Q: The target is antibiotic biosynthesis monooxygenase from Gammaproteobacteria: MIYVTAELQIKPEVDLIQAKQQIQTFCSDMESEVGCVQATATYDVEDERRVILWERYQDQAAIEAHFAMPHTQAFIALGLTELVKATNSRF

The starting nanobody, numbered sequentially, is: QVQLQESGGGLVQPGGSLRLSCAASGDIFNTNIVGWYRQAPGHQRELVAVKTKHGFTYYTESVKGRFTISRDNARKMVYLQMNSLKPEDTAVYYCNAIKIDLSGSSYGPKFYWGQGTQVTVSS

A model of the two together, with the target as the first chain:
Amino acid sequence: MIYVTAELQIKPEVDLIQAKQQIQTFCSDMESEVGCVQATATYDVEDERRVILWERYQDQAAIEAHFAMPHTQAFIALGLTELVKATNSRF
Amino acid sequence: QVQLQESGGGLVQPGGSLRLSCAASGDIFNTNIVGWYRQAPGHQRELVAVKTKHGFTYYTESVKGRFTISRDNARKMVYLQMNSLKPEDTAVYYCNAIKIDLSGSSYGPKFYWGQGTQVTVSS
Repeated sequence: MIYVTAELQIKPEVDLIQAKQQIQTFCSDMESEVGCVQATATYDVEDERRVILWERYQDQAAIEAHFAMPHTQAFIALGLTELVKATNSRF
Repeated sequence: QVQLQESGGGLVQPGGSLRLSCAASGDIFNTNIVGWYRQAPGHQRELVAVKTKHGFTYYTESVKGRFTISRDNARKMVYLQMNSLKPEDTAVYYCNAIKIDLSGSSYGPKFYWGQGTQVTVSS
């Protein structure tokens, strides 16, 4: 099991409500992936444009499959966020 | 520097077969994901098939059972075998590769595209 935190920044020109809806849809799509066990979006209590995605994958192959999925590429193409940092961890 | 070059497109009758080839140069063939996309006139580019370094494959529903993606690491080639072709398969087909950095602040995909090859399915 690989745990991922992905910190995203919603761009200032993007509507916040629209961005949250698209991120929620993306998380739902991620959980439809065979190897993605969890995809949960949380928002910084002091800045709602700062997002932490809490992700769990079965293994490294599942992370690769995640980036191969059409919904992942579609979300990136929306251009709503910038990646600030991602961290992979495990027990 | 990464370059992809497709070949094998052409005109074929419904029910026919084609094999598309993609020659990769540079270090791209050690990338995490290889794939094929297609774009018909007036439509957005859509994913057809992908294959990851660890063997995961995905096919869009309209080609499942008819198309097969494969790779030959020694020859730095990616293939798409297309069987039972239909008029709706008519499109420009693009070879694609994705390099992923899975660590630190550079985490994210980098996309590489070929020039495209035309496939036309018509009687």

A: All structures and binding outcomes here are computed predictions, and none has been measured.

Q: The first mutant is Y107L+F111Y, in the nanobody's CDR3. Y107 rests against target F67, L83 and A86, and F111 against target Q73. What happens?

A: Predicted affinity increases greatly, making this the incumbent, the design to beat. L107 only grazes target L83 and V84, and Y111 grazes F67, Q73 and I76. Nearby, binder I100 gains target I63, and the backbone hydrogen bond to target N88 passes from L102 to S103. The loop may settle better, but neither mutation can be credited alone.

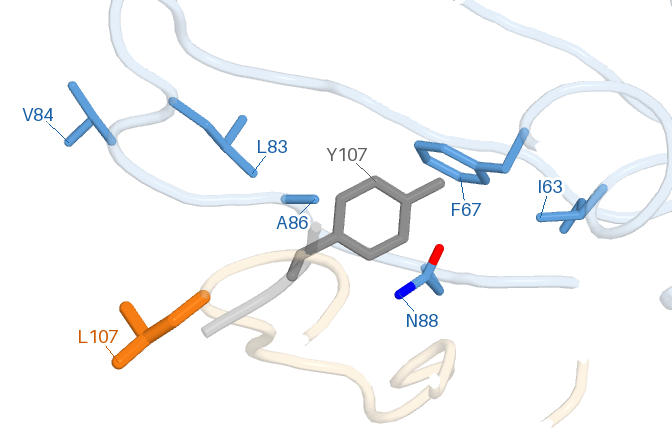
Y107L near target F67, L83, V84 and A86, with the old side chain gray, the new one orange and target residues blue. These views use one predicted model apiece and draw its polar contacts as dashes; the text counts only contacts that most of the models share.

Q: What about S105G, at a CDR3 serine that just brushes target A86?

A: Predicted binding is sharply reduced. G105 skims target K85 and A86, while binder S103 and S106 lose their backbone hydrogen bonds to target N88 and A86. Glycine's flexibility may loosen the loop's hold on this strand.

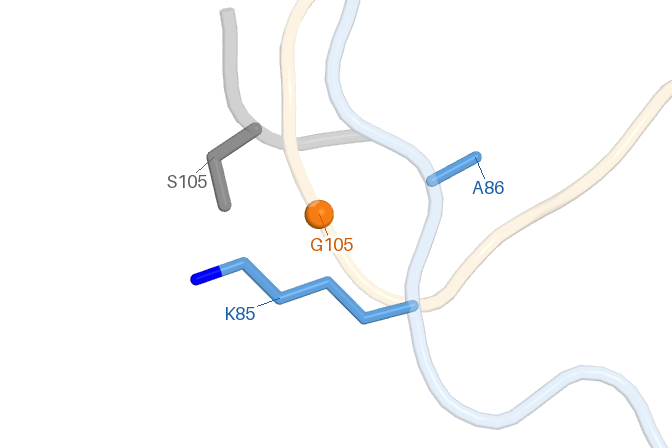
S105G beside target K85 and A86.

Q: In I33V+Y111I, CDR1's I33 lies against target E64, F67 and A68, while Y111 lightly touches target F67, Q73 and I76. How does it fare?

A: Predicted affinity decreases. V33 no longer reaches target F67, and I111 keeps only a faint contact with I76. Both side chains shrink, so either could leave the helical surface less well covered.

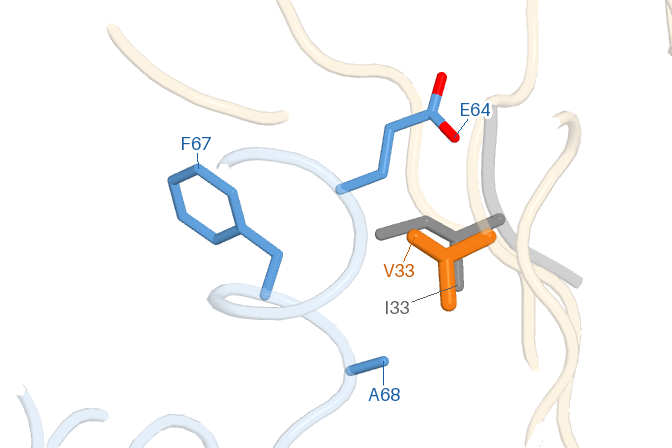
I33V with target E64, F67 and A68.

Q: CDR3's S106 sits against target A86 and hydrogen bonds with it, backbone to backbone. What does S106L do?

A: It greatly reduces predicted binding. L106 hardly meets target A86, and both that hydrogen bond and the one from binder S103 to target N88 disappear. A larger side chain probably keeps the backbones from aligning.

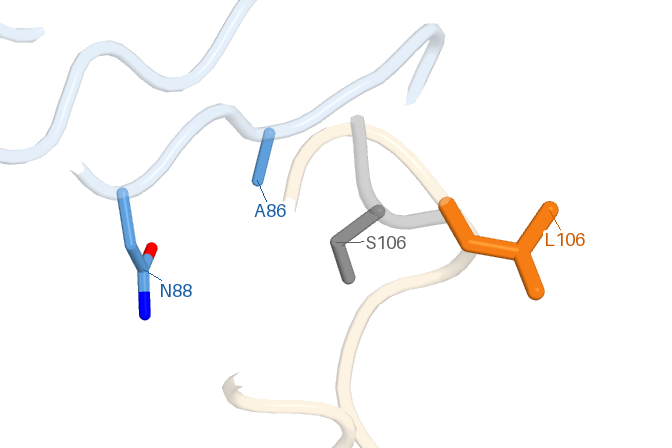
S106L near target A86 and N88.

Q: And S106F+P109I, changing that serine along with the CDR3 proline that contacts target F67?

A: Predicted affinity decreases. I109 still meets target F67, but F106 trades A86 for K85 and T87. Binder G104 and S105 take over from S103 in bonding to target N88. The loop seems to slide along the strand, which may partly offset the lost pairing.

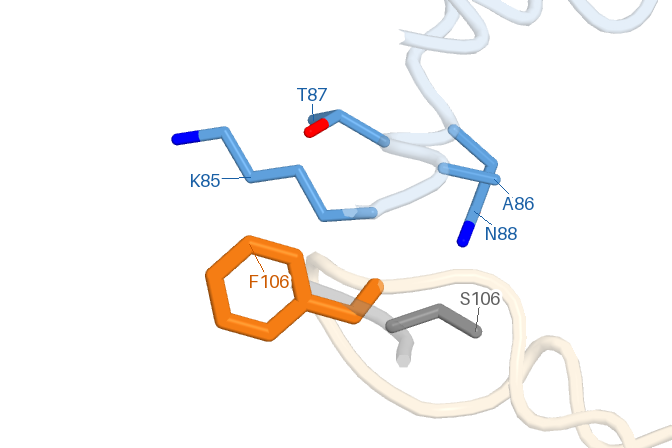
S106F with target K85, A86, T87 and N88.

Q: In CDR2, Y58 leans on target P70. What follows from Y58N?

A: Predicted binding is reduced. N58 makes only glancing contact with target A68, M69 and P70. Flat rings stack well against proline, and asparagine probably offers too little surface.

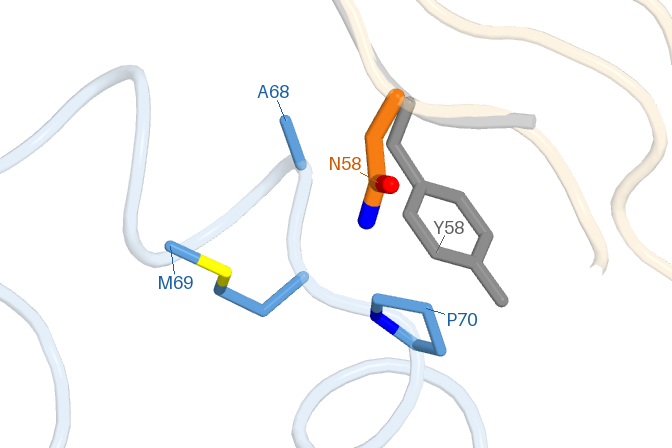
Y58N near target A68, M69 and P70.

Q: I98R+L107N changes CDR3 residues with light contacts, I98 to target F67 and Q73, and L107 to target L83 and V84. What is the result?

A: Predicted affinity decreases steeply, and the complex is too uncertain to read contacts from. Charged or polar groups may suit this largely nonpolar area poorly, though either mutation could be responsible.

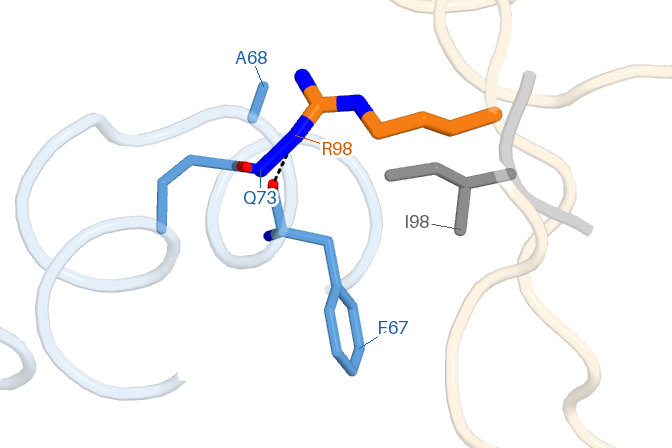
I98R with target F67, A68 and Q73.

Q: CDR1's N32 hydrogen bonds to target E64, and I33 covers E64, F67 and A68. How does N32P+I33V do?

A: Predicted binding is much reduced. P32 touches target E64 but cannot donate a hydrogen bond, and V33 retains only E64. The lost bond and proline's rigid backbone may add to any cost of shortening I33.

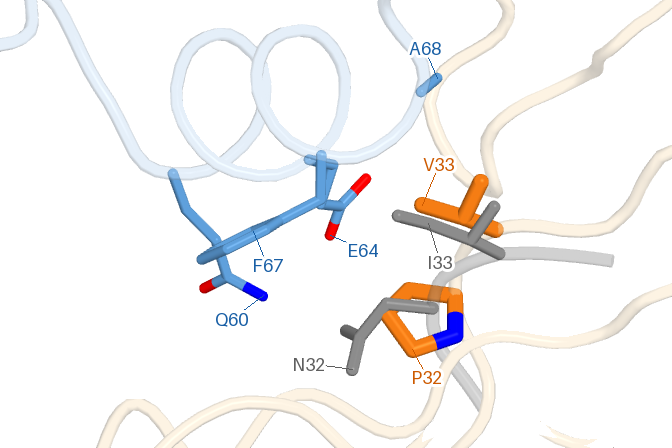
N32P+I33V near target Q60, E64, F67 and A68.

Q: What about I33T alone, at that same contact with target E64, F67 and A68?

A: Predicted affinity decreases. T33 just skims target E64 and A68 and misses F67. New hydrogen bonds form elsewhere, but binder F56 and Y58 lose helix-side contacts, including target A68 and P70. Isoleucine's nonpolar bulk seems useful here, consistent with the valine mutants.

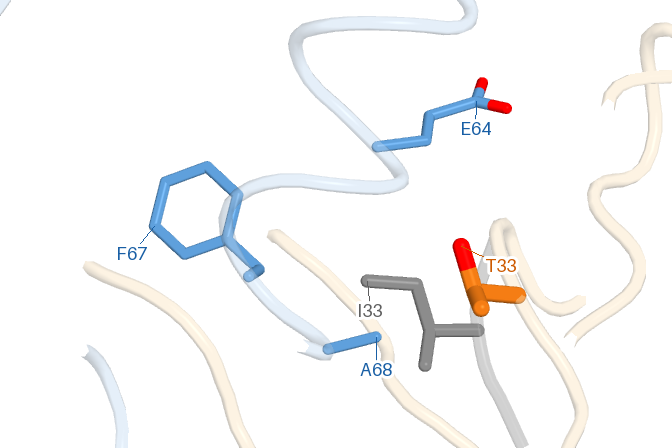
I33T beside target E64, F67 and A68.

Q: Take L102P+S106R. CDR3's L102 nestles against target Q60 and I63, and S106 pairs with target A86.

A: There is a large decrease in predicted affinity. P102 scarcely reaches target Q60 and N88, R106 lies against K85, and the bonds to A86 and N88 are gone. Proline may distort the loop, and arginine brings bulk and a like charge beside lysine. Their effects cannot be separated.

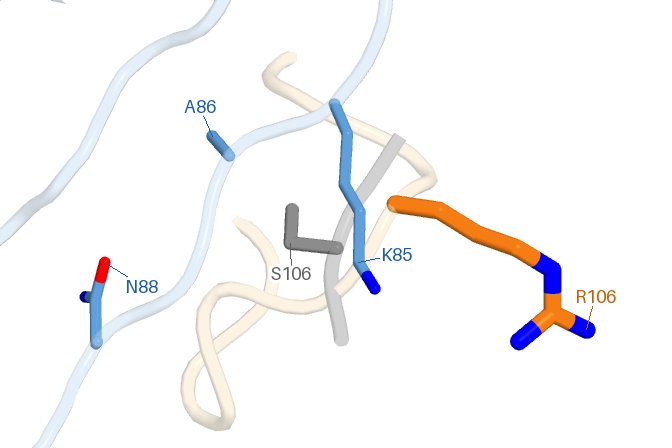
S106R near target K85, A86 and N88.

Q: N32 and CDR2's H54 both hydrogen bond to target E64, and H54 also touches target A61. What does N32D+H54F give?

A: Predicted binding is strongly reduced, and the nanobody shifts position. D32 has no stable contact, and F54 only brushes target E64. The glutamate probably misses its side-chain donors and may repel the aspartate.

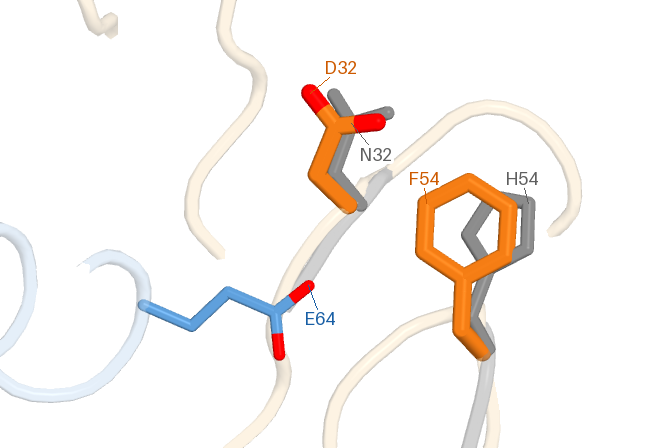
N32D+H54F near target E64, with the old binder laid onto the new pose.

Q: How about L102R, replacing the leucine against target Q60 and I63?

A: Predicted affinity decreases dramatically, with no reliable placement of the nanobody. A plausible reason is that arginine's long, charged side chain fits poorly beside nonpolar target I63.

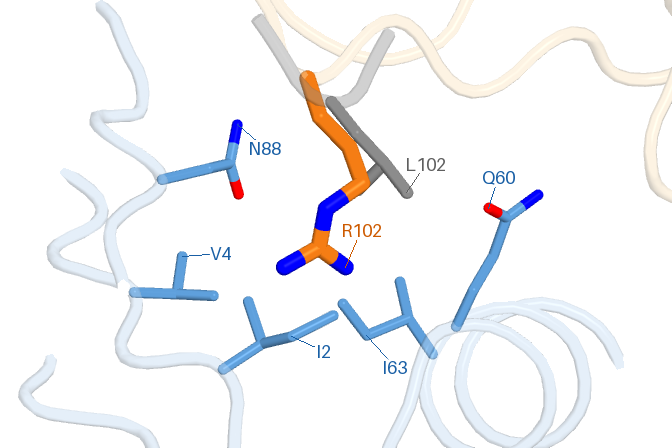
L102R near target I2, V4, Q60, I63 and N88, with the mutant laid onto the earlier design's pose.

Q: CDR3's G104 lightly touches target A86, T87 and N88. What happens with G104D?

A: Predicted binding is reduced. D104 finds no lasting partner, and the backbone bond to target N88 moves from binder S103 to L102. Glycine may permit a turn that aspartate makes less comfortably.

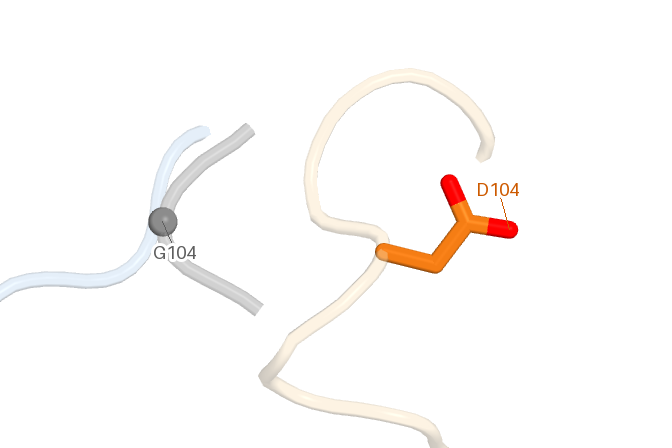
G104D, with the old binder laid onto the new pose and no target residue close enough to draw.

Q: CDR3's I100 sits against target I63, E64 and F67. What comes of I100L?

A: Predicted affinity increases, and this mutant becomes the incumbent, retaining Y107L+F111Y. L100 touches the same residues, but binder S103 gains a backbone-to-backbone bond with target N88, and G104 gains a backbone bond to target T87. Leucine branches farther from the backbone, which may let the loop align better with the strand.

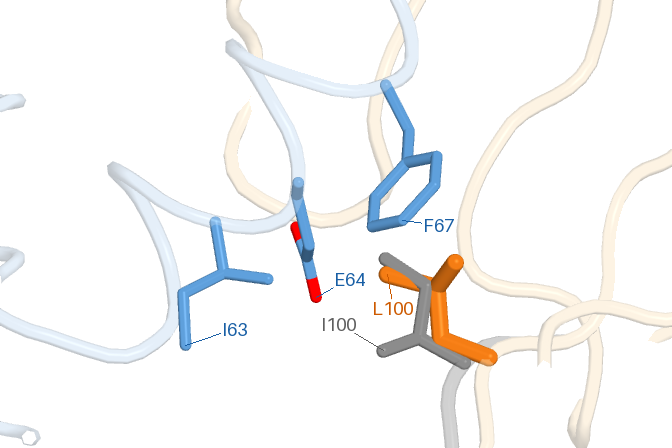
I100L against target I63, E64 and F67.

Q: In this incumbent, Y111 hydrogen bonds to target Q73. What does Y111D do?

A: Predicted binding is greatly reduced. D111 makes no consistent contact, and the loop's bonds to target T87 and N88 rearrange. Aspartate is probably too short to reach Q73, and like isoleucine it lacks the ring.

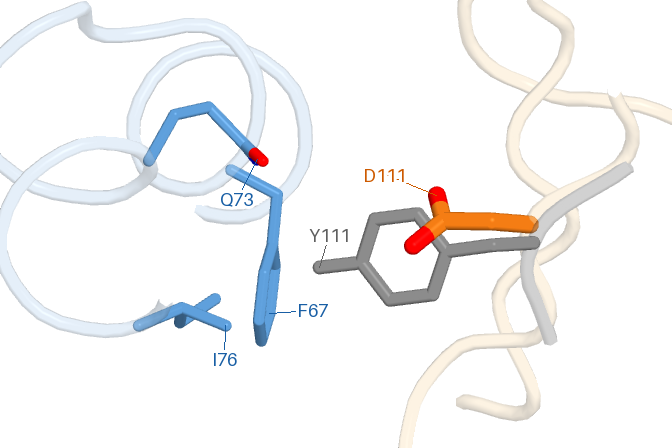
Y111D near target F67, Q73 and I76.

Q: In CDR2, V50 contacts target A68 and K53 grazes target E64. How does V50F+K53D fare?

A: Predicted affinity decreases markedly. F50 reaches target A65 as well as A68, but D53 puts a negative charge near E64. Binder N32 loses target E64, and I33 loses F67. Repulsion, crowding by the ring, or both may be responsible.

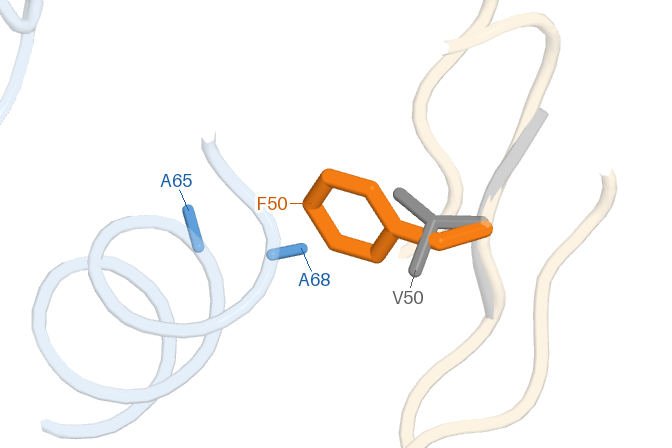
V50F near target A65 and A68, with the old binder laid onto the new pose.

Q: What about L100K, at the leucine covering target I63, E64 and F67?

A: Predicted binding is heavily reduced, and no dependable arrangement emerges. Although lysine could in principle pair with target E64, its charge is probably unwelcome between I63 and F67, where both isoleucine and leucine fit.

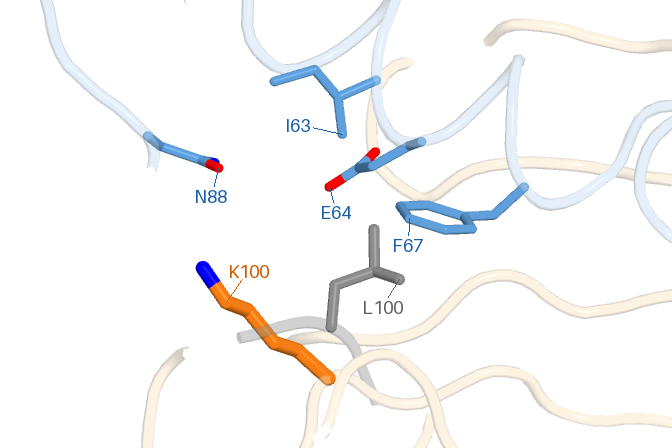
L100K with target I63, E64, F67 and N88.

Q: S105G+S106T changes the serine brushing target A86 and the one paired with its backbone. What is the outcome?

A: Predicted affinity decreases by a wide margin. G105 skims target A86 and T87, T106 moves to K85, and the backbone bonds to A86, T87 and N88 are lost. S105G was costly alone in the earlier incumbent, so threonine's share is unclear.

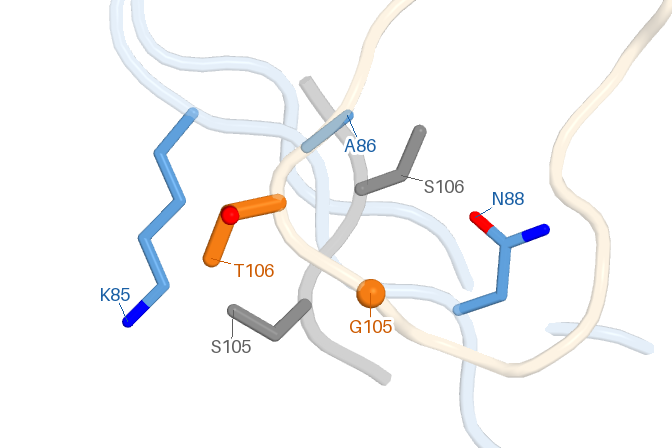
S105G+S106T near target K85, A86 and N88.

Q: And Y58H, at the tyrosine resting on target P70?

A: Predicted binding is essentially unchanged, and the incumbent stays. H58 also lies against target P70. Together with the asparagine result, this suggests that a flat ring matters more than tyrosine's hydroxyl.

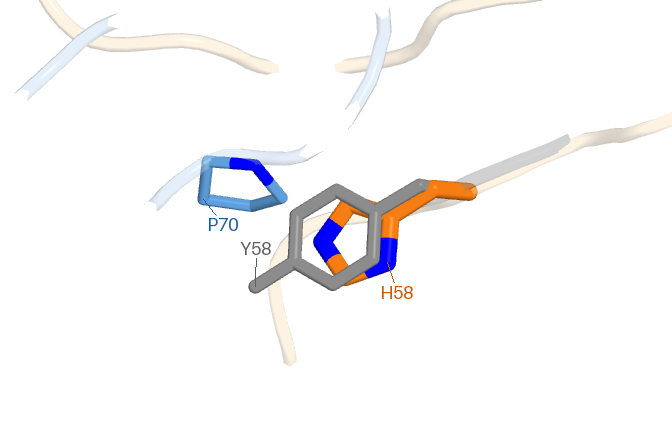
Y58H against target P70.

Q: Which design is best overall?

A: It carries I100L+Y107L+F111Y, with a confidently modelled interface and predicted binding greatly improved over the start: QVQLQESGGGLVQPGGSLRLSCAASGDIFNTNIVGWYRQAPGHQRELVAVKTKHGFTYYTESVKGRFTISRDNARKMVYLQMNSLKPEDTAVYYCNAIKLDLSGSSLGPKYYWGQGTQVTVSS

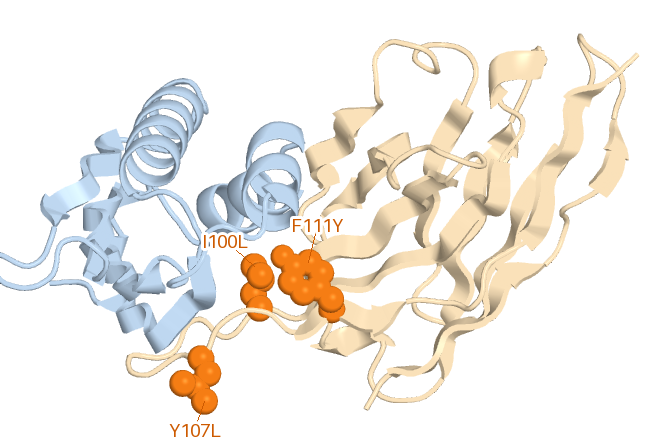
The whole final complex, with the target pale blue, the binder pale orange and side chains that differ from the start as orange spheres.

Q: What does this target want from a binder?

A: The predictions favor nonpolar cover for the helix bearing target I63, F67 and A68, from binder I33, L100 and L102, with leucine preferred over isoleucine at 100. Binder V50, F56 and P109 also line this surface, though none is changed alone. Target E64 appears to want hydrogen bond donors, supplied by binder N32 and H54. Target P70 suits a tyrosine or histidine ring at binder 58, and target Q73 is met by tyrosine at 111, which arrives together with L107.

Along the target strand from A86 to N88, the predictions favor backbone hydrogen bonds from a small-residue stretch of CDR3: S103, G104, S105 and S106. They disfavor bulk at binder 106, glycine at 105, aspartate at 104 or 111, positive charges at 100 or 102, and smaller polar residues at 33 or 58. Acidic residues near target E64 also look best avoided, though that evidence comes only from combined mutations.